Edits to a minibinder against a Methylogaea oryzae anti-anti-sigma factor

The starting design was a 73-residue minibinder that faced a mostly helical patch on the target, an anti-anti-sigma regulatory factor from Methylogaea oryzae. All structures and binding outcomes described here were computed, not measured.

Target sequence: MGFIGRISKFESADKNTLFVRVHSRFDFRLQREFRAACHVRRYRRYVIDLGGIDCIDSAALGMLMLLYRHAGEDRRAIALIQCGSEVLEILRIARFGQFFEIAGLDAPGERSEDRSLCFAV

Starting binder sequence: DEELEKALKLLQLLLRDEDFGDFDREAQKVVFEFFRRYFKRRAKKYKGNRRFRRLLRRFDRLMRRIFREDDEQ

Predicted structure:
Amino acid sequence: MGFIGRISKFESADKNTLFVRVHSRFDFRLQREFRAACHVRRYRRYVIDLGGIDCIDSAALGMLMLLYRHAGEDRRAIALIQCGSEVLEILRIARFGQFFEIAGLDAPGERSEDRSLCFAV
Amino acid sequence: DEELEKALKLLQLLLRDEDFGDFDREAQKVVFEFFRRYFKRRAKKYKGNRRFRRLLRRFDRLMRRIFREDDEQ
């Protein structure tokens, strides 16, 4: 049976930012795709769009923490955007704001230029 | 108590991942070690809650399975 948890990726025009969108389930089955998208090289900035998911599990949290290490352990390097309320709540409980910039669906952020390049896919 | 409800929700989420076993042990270890500290800090506050104690016990058991080689001794 095929797995449907796909991700899309796109680089910013200056190639310093990687945009990644997770389309359905962000779980352990995505690990290879997520690593292939995000760990192939080191970007100055990563924007991870979680607007397509309604929940997040421990494997996804682990993948995000491994990306944090890959990006140089800099909380300004990775933005998690479009987080639904349940995802946002879990991230807040776990205090992931110390590792990531976190924005929900309605919150303003660095979305205008970065989003227009990425989420037309 | 909203803090308790969130802690229970997080425990239930973490316990749902039992079936990914040995896949990506590094990711499992990183996240579970992080949350072990989170739940330890809250264990005293909620030790009177039976559901919290039960889920926390299951979390501790899952932690040992993730670090499986200690169980094989």
């Amino acid at each position: 049976m095929g797995f449907i948890g796909r991700i899309s990726k796109f680089e910013s025009a200056d190639k310093n930012t990687l945009f990644v969108r997770v389309h359905s389930r962000f779980d352990f089955r995505l690990q290879r795709e997520f690593r292939a998208a995000c760990h192939v090289r080191r970007y100055r900035r990563y924007v991870i769009d979680l607007g397509g998911i309604d929940c997040i599990d421990s494997a996804a949290l682990g993948m995000l923490m491994l990306l944090y290490r890959h990006a140089g352990e800099d909380r300004r390097a990775i933005a998690l955007i479009q987080c639904g309320s349940e995802v946002l709540e879990i991230l807040r409980i776990a205090r992931f704001g110390q590792f990531f910039e976190i924005a929900g669906l309605d919150a303003p952020g660095e979305r205008s230029e970065d989003r227009s390049l990425c989420f037309a896919v | 108590d909203e803090e308790l409800e969130k802690a229970l929700k997080l425990l239930q989420l973490l316990l749902r991942d039992e079936d990914f076993g040995d896949f990506d042990r590094e990711a499992q270890k990183v996240v579970f070690e992080f949350f072990r500290r989170y739940f330890k800090r809250r264990a005293k506050k909620y030790k009177g809650n039976r559901r919290f104690r039960r889920l926390l016990r299951r979390f501790d058991r899952l932690m040992r399975r993730i670090f499986r080689e200690d169980d094989e001794q």

The binder used its first two helices and the loop between them. From helix 1, K6 and L10 lay against target I93, K9 formed a salt bridge with target E89, L13 met target D57 and I90, and L14 met target S58. In the loop, F20 rested on target A59 and F23 on target F28 and Q31. From helix 2, A27, V30, V31, F34 and F35 covered a largely nonpolar surface made of target L61, G62, M65, L66, A94, F96 and F99, while E26 paired with target R69. Like charges sat close in two places: binder D17 near target D57, and binder R42 near target R95.

Each design was compared with the reference, the best design up to that point, which at first was the starting one. Edits always refer to binder residues.

1. D24G+V30S was predicted to bind worse. Loop residue D24 had only grazed target Q31 and L66, while V30 in helix 2 had leaned on target M65. The variant could not be placed reliably on the target. Serine is a small, polar partner for methionine and glycine loosens a loop, so either edit could have been responsible.

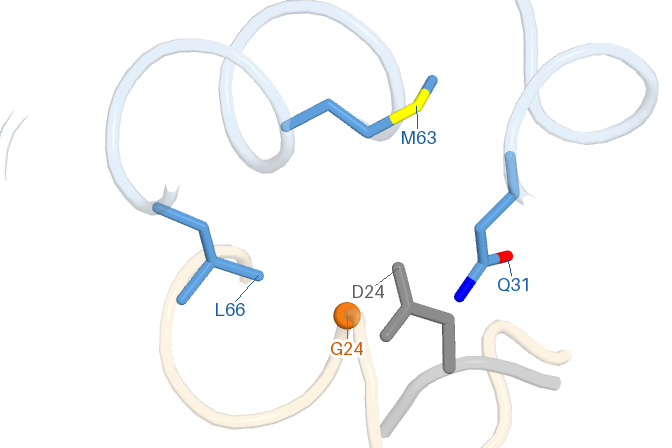
D24G near target Q31, M63 and L66, with the old side chain in gray, the new one in orange and target residues in blue. Throughout, dashed lines are the polar contacts of just the one model drawn; the text follows the consensus of the predictions, so the two can differ.

2. With K6H+K9A, predicted affinity fell. In helix 1, K6 had rested against target I93 and K9 had paired with target E89; afterwards the binding position was uncertain. Alanine cannot form a salt bridge, and histidine lacks lysine's long, flexible carbon chain, but this pair did not separate the two effects.

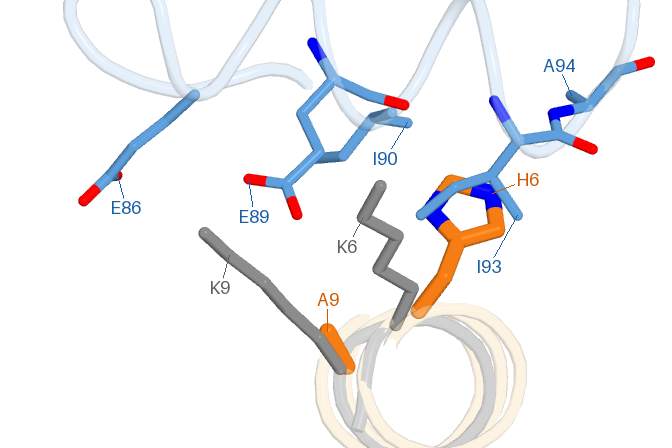
K6H+K9A laid onto the earlier design's pose, with target E86, E89, I90, I93 and A94.

3. L13D+Y38H lowered predicted affinity. L13 in helix 1 had sat against target D57 and I90, and Y38 in helix 2 had just brushed target I93. No dependable arrangement emerged for the variant. An aspartate at position 13 would bring negative charge next to target D57 and remove nonpolar cover from I90, a plausible cause, although Y38H may have contributed.

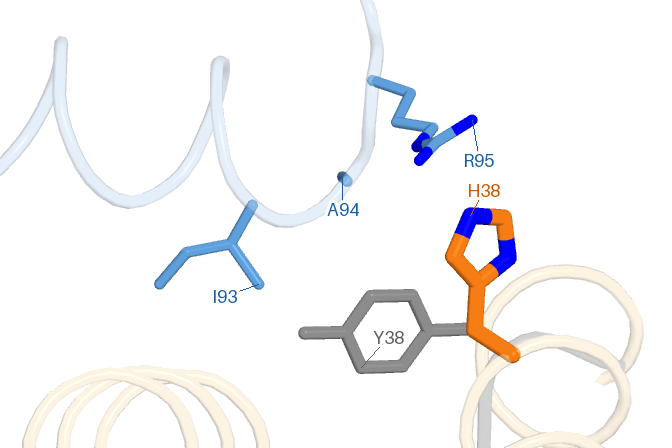
Y38H laid onto the earlier design's pose, with target I93, A94 and R95.

4. E26Q was predicted to bind worse. This helix 2 glutamate had touched target L66 and formed a salt bridge with target R69, and without it the model did not settle on a binding mode. Glutamine is nearly the same size but neutral, which suggested that the negative charge itself mattered.

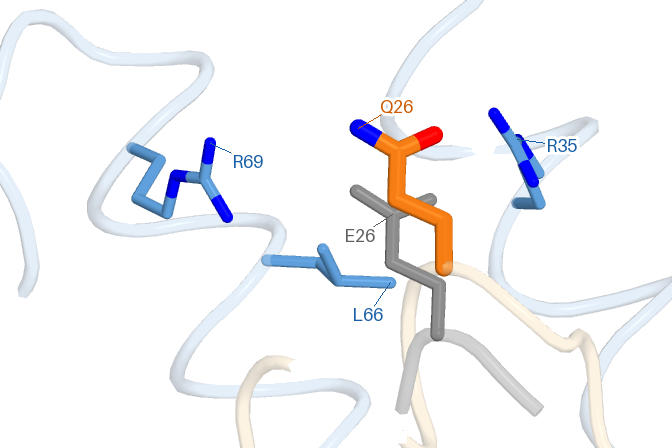
E26Q with target R35, L66 and R69.

5. Predicted affinity dropped with L10N. The leucine had lain against target I93 from helix 1, whereas the variant's contacts were too uncertain to read. Asparagine probably suited this spot poorly because its amide needs hydrogen-bond partners, which an isoleucine side chain cannot supply.

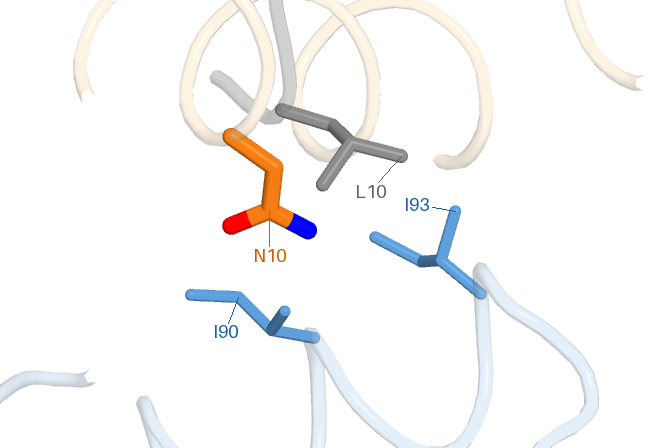
L10N laid onto the earlier design's pose, with target I90 and I93.

6. K9Q was predicted to bind worse than the reference. It removed the charge that had paired with target E89, and the complex became poorly defined. Glutamine is still fairly long and polar, so this result, in line with design 2, pointed to a need for positive charge at this position.

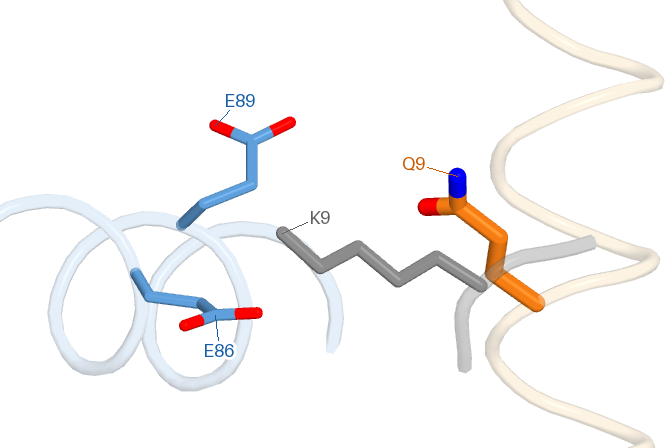
K9Q with target E86 and E89.

7. For K6V, predicted affinity fell. The lysine had contacted target I93, and the valine variant found no clear placement. Although valine is nonpolar, it is short and branched near the backbone, which helices tolerate less well. Like the histidine in design 2, it may have lacked the reach or the charge of lysine.

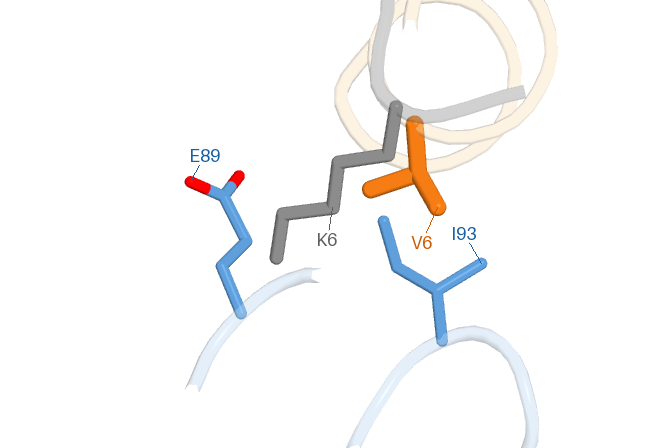
K6V laid onto the earlier design's pose, with target E89 and I93.

8. D24L+A27V was predicted to bind worse. D24 had made only light contact with target Q31 and L66, while A27 in helix 2 had fitted against target G62 and L66. The new interface could not be modelled with confidence. A helix can approach a glycine very closely, so valine may have been too bulky, but the loss of the aspartate could equally have mattered.

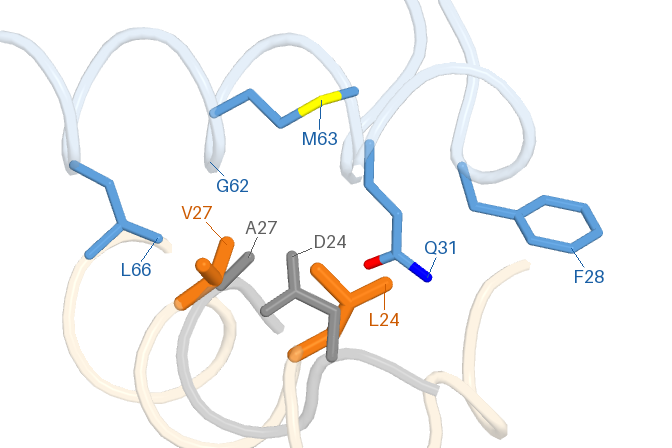
D24L+A27V with target F28, Q31, G62, M63 and L66.

9. F35S reduced predicted affinity. The helix 2 phenylalanine had covered target L61 and A94, and with serine the binder's position was left in doubt. Replacing a large ring with a small hydroxyl side chain probably left this nonpolar surface unfilled.

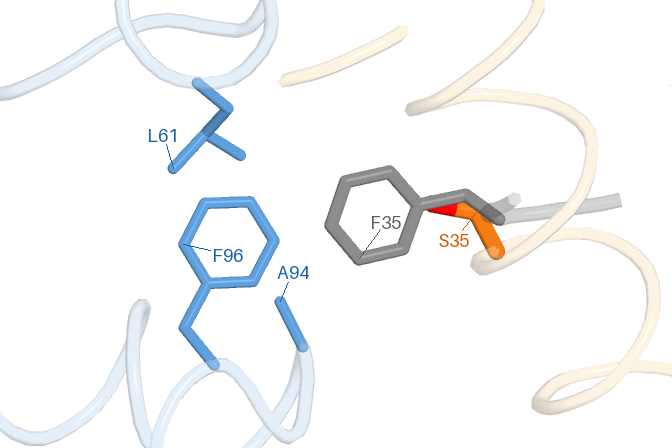
F35S with target L61, A94 and F96.

10. With L14G, the binder was predicted to bind worse. L14 had touched target S58, and the variant gave no trustworthy complex. Glycine leaves no side chain to make that contact and also tends to destabilize helices, so packing, helix 1 itself or both may have suffered. The starting design was still the reference.

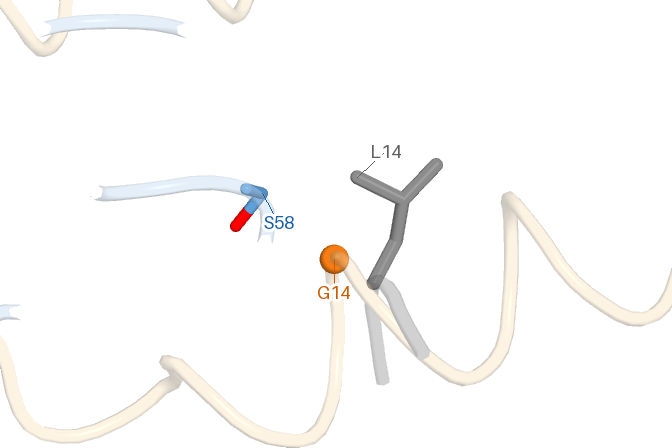
L14G with target S58.

11. V30L was predicted to bind better. Valine had reached only target M65, while leucine kept that contact and extended to target L66 and R69. Binder F23 also picked up target M63. The longer nonpolar side chain appeared to fill this surface more completely, a reading consistent with the decline when serine was tried here in design 1. This design became the reference.

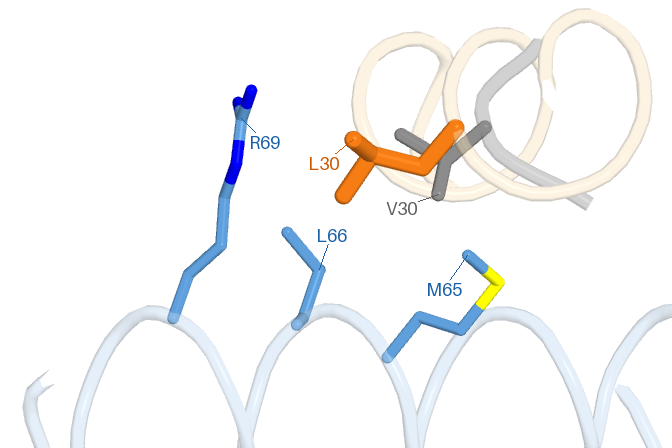
V30L with target M65, L66 and R69.

12. Predicted affinity rose with Y46F. The edit removed a hydroxyl group from a helix 2 residue that had no persistent contact with the target before or after, so the contacts did not explain the gain. The edit was carried forward with V30L in the new reference.

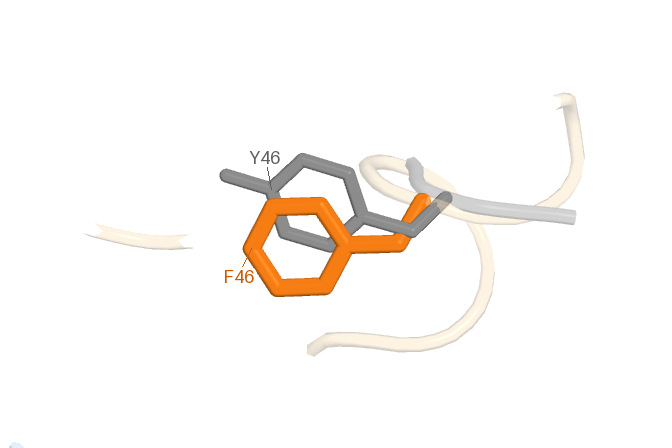
Y46F, with the old binder laid onto the new pose and no target residue near enough to draw.

13. D1N+L14M was predicted to bind much better. Position 1, at the binder's N-terminus, stayed clear of the target with either residue. L14 only skimmed target S58 in the current reference, whereas M14 settled against it. Methionine's longer, flexible chain may have closed that gap, which would fit the decline with glycine in design 10. However, D1N also removed a negative charge, and neither edit was tested alone. Both were kept in the reference.

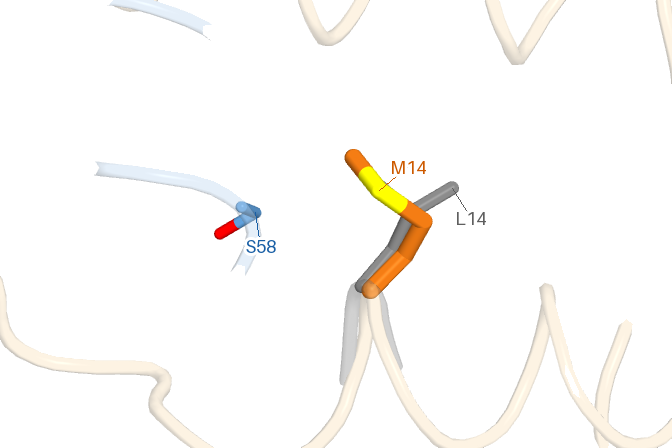
L14M with target S58.

14. With F23E+Q28Y, predicted affinity fell steeply. Loop residue F23 had nestled among target F28, Q31, A59 and M63, while binder Q28 in helix 2 had no lasting target contact. How the variant would sit was unclear. Putting a carboxylate into a mostly nonpolar pocket seemed the likelier cause, though the added tyrosine could not be excluded.

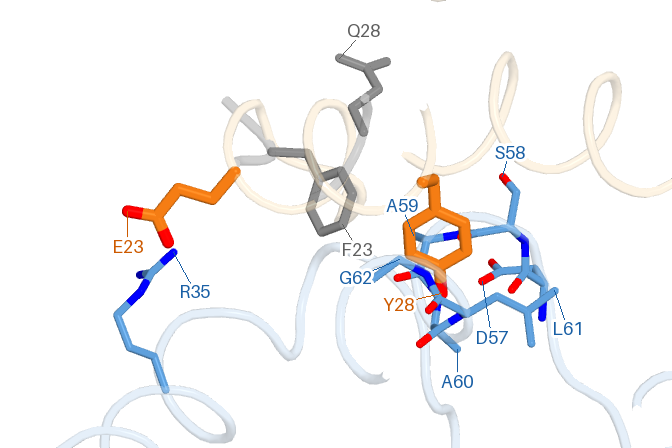
F23E+Q28Y laid onto the earlier design's pose, with target R35 and the stretch from D57 to G62.

15. D24Q+F34G was predicted to bind much worse. In the reference, D24 now formed a salt bridge with target R35 and a backbone hydrogen bond to target Q31; Q24 lay against target L66 instead. F34 in helix 2 had covered target M65, F96 and F99, but G34 only grazed target I93. The binder shifted: its A27, V31 and F35 gained contact with target M65, F96 and I93, respectively, while its K6, K9 and L10 lost target I93, I90 and A94. Removing the ring probably let helix 2 resettle at the expense of helix 1, although the lost salt bridge may have shared the cost.

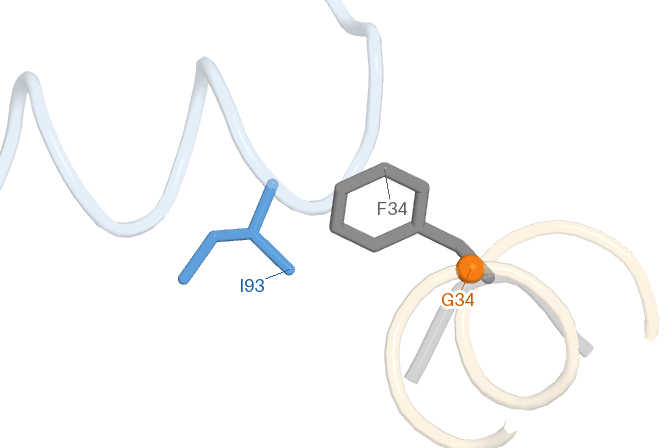
F34G with target I93, the old binder laid onto the new pose.

16. F23E+F39W brought a large fall in predicted affinity. Position 39 in helix 2 had no regular target contact with either ring. E23 gave up the pocket of target F28, Q31, A59 and M63 and formed a salt bridge with target R32. Binder D22 and D24 lost their hydrogen bonds to target Q31, although D24 now rested against that residue and binder D17 against target D57. Two steep declines sharing F23E suggested that a new salt bridge could not replace the buried ring, but the edit was never tested alone.

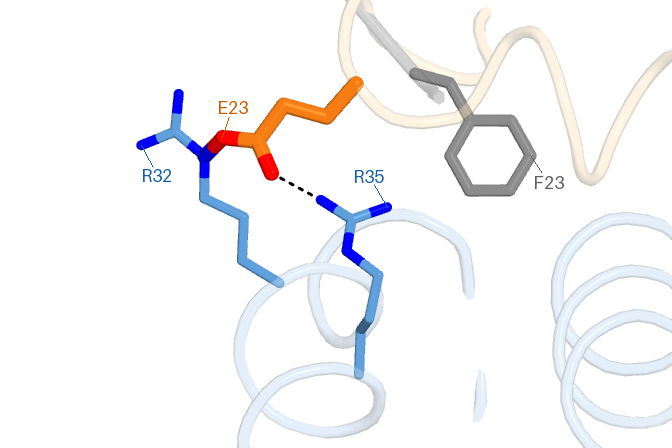
F23E with target R32 and R35, the old binder laid onto the new pose.

The best design overall was design 13, carrying D1N+L14M+V30L+Y46F. It was predicted to bind much better than the starting design, and its interface was modelled with confidence.

Final binder sequence: NEELEKALKLLQLMLRDEDFGDFDREAQKLVFEFFRRYFKRRAKKFKGNRRFRRLLRRFDRLMRRIFREDDEQ

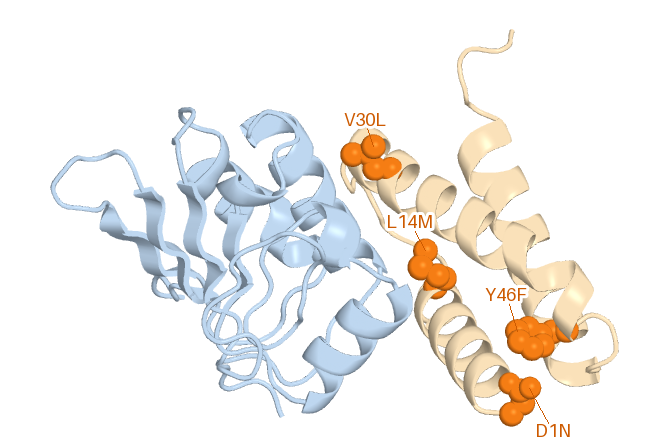
The whole final complex, with the target in pale blue, the binder in pale orange and side chains that differ from the start as orange spheres.

For this target, the predictions favored a broad nonpolar face with matched charges around it. On binder helix 2, that meant leucine at 30 against target M65, L66 and R69, and phenylalanine at 35 against target L61, A94 and F96. Paired edits also suggested keeping phenylalanine at 34 over target M65, F96 and F99, a small residue at 27 opposite target G62, and phenylalanine at loop position 23 in the pocket by target F28 and M63. On helix 1, the favored residues were lysine at 6 and leucine at 10 against target I93, leucine at 13, and a long side chain such as methionine at 14 against target S58.

The clearest charge preferences were binder K9, facing target E86 and E89, and binder E26, facing target R69. Binder D24 paired with target R35 in the final model, and every design that replaced it had lower predicted affinity, though always alongside another edit. Y46F was favored for no reason visible at the interface, and the like-charge pairs at binder D17 and R42 went untested. The predictions argued against neutralizing the salt bridges, putting glycine or small polar residues at the nonpolar contacts, and placing an acidic residue beside target D57 or in the pocket that binder F23 filled.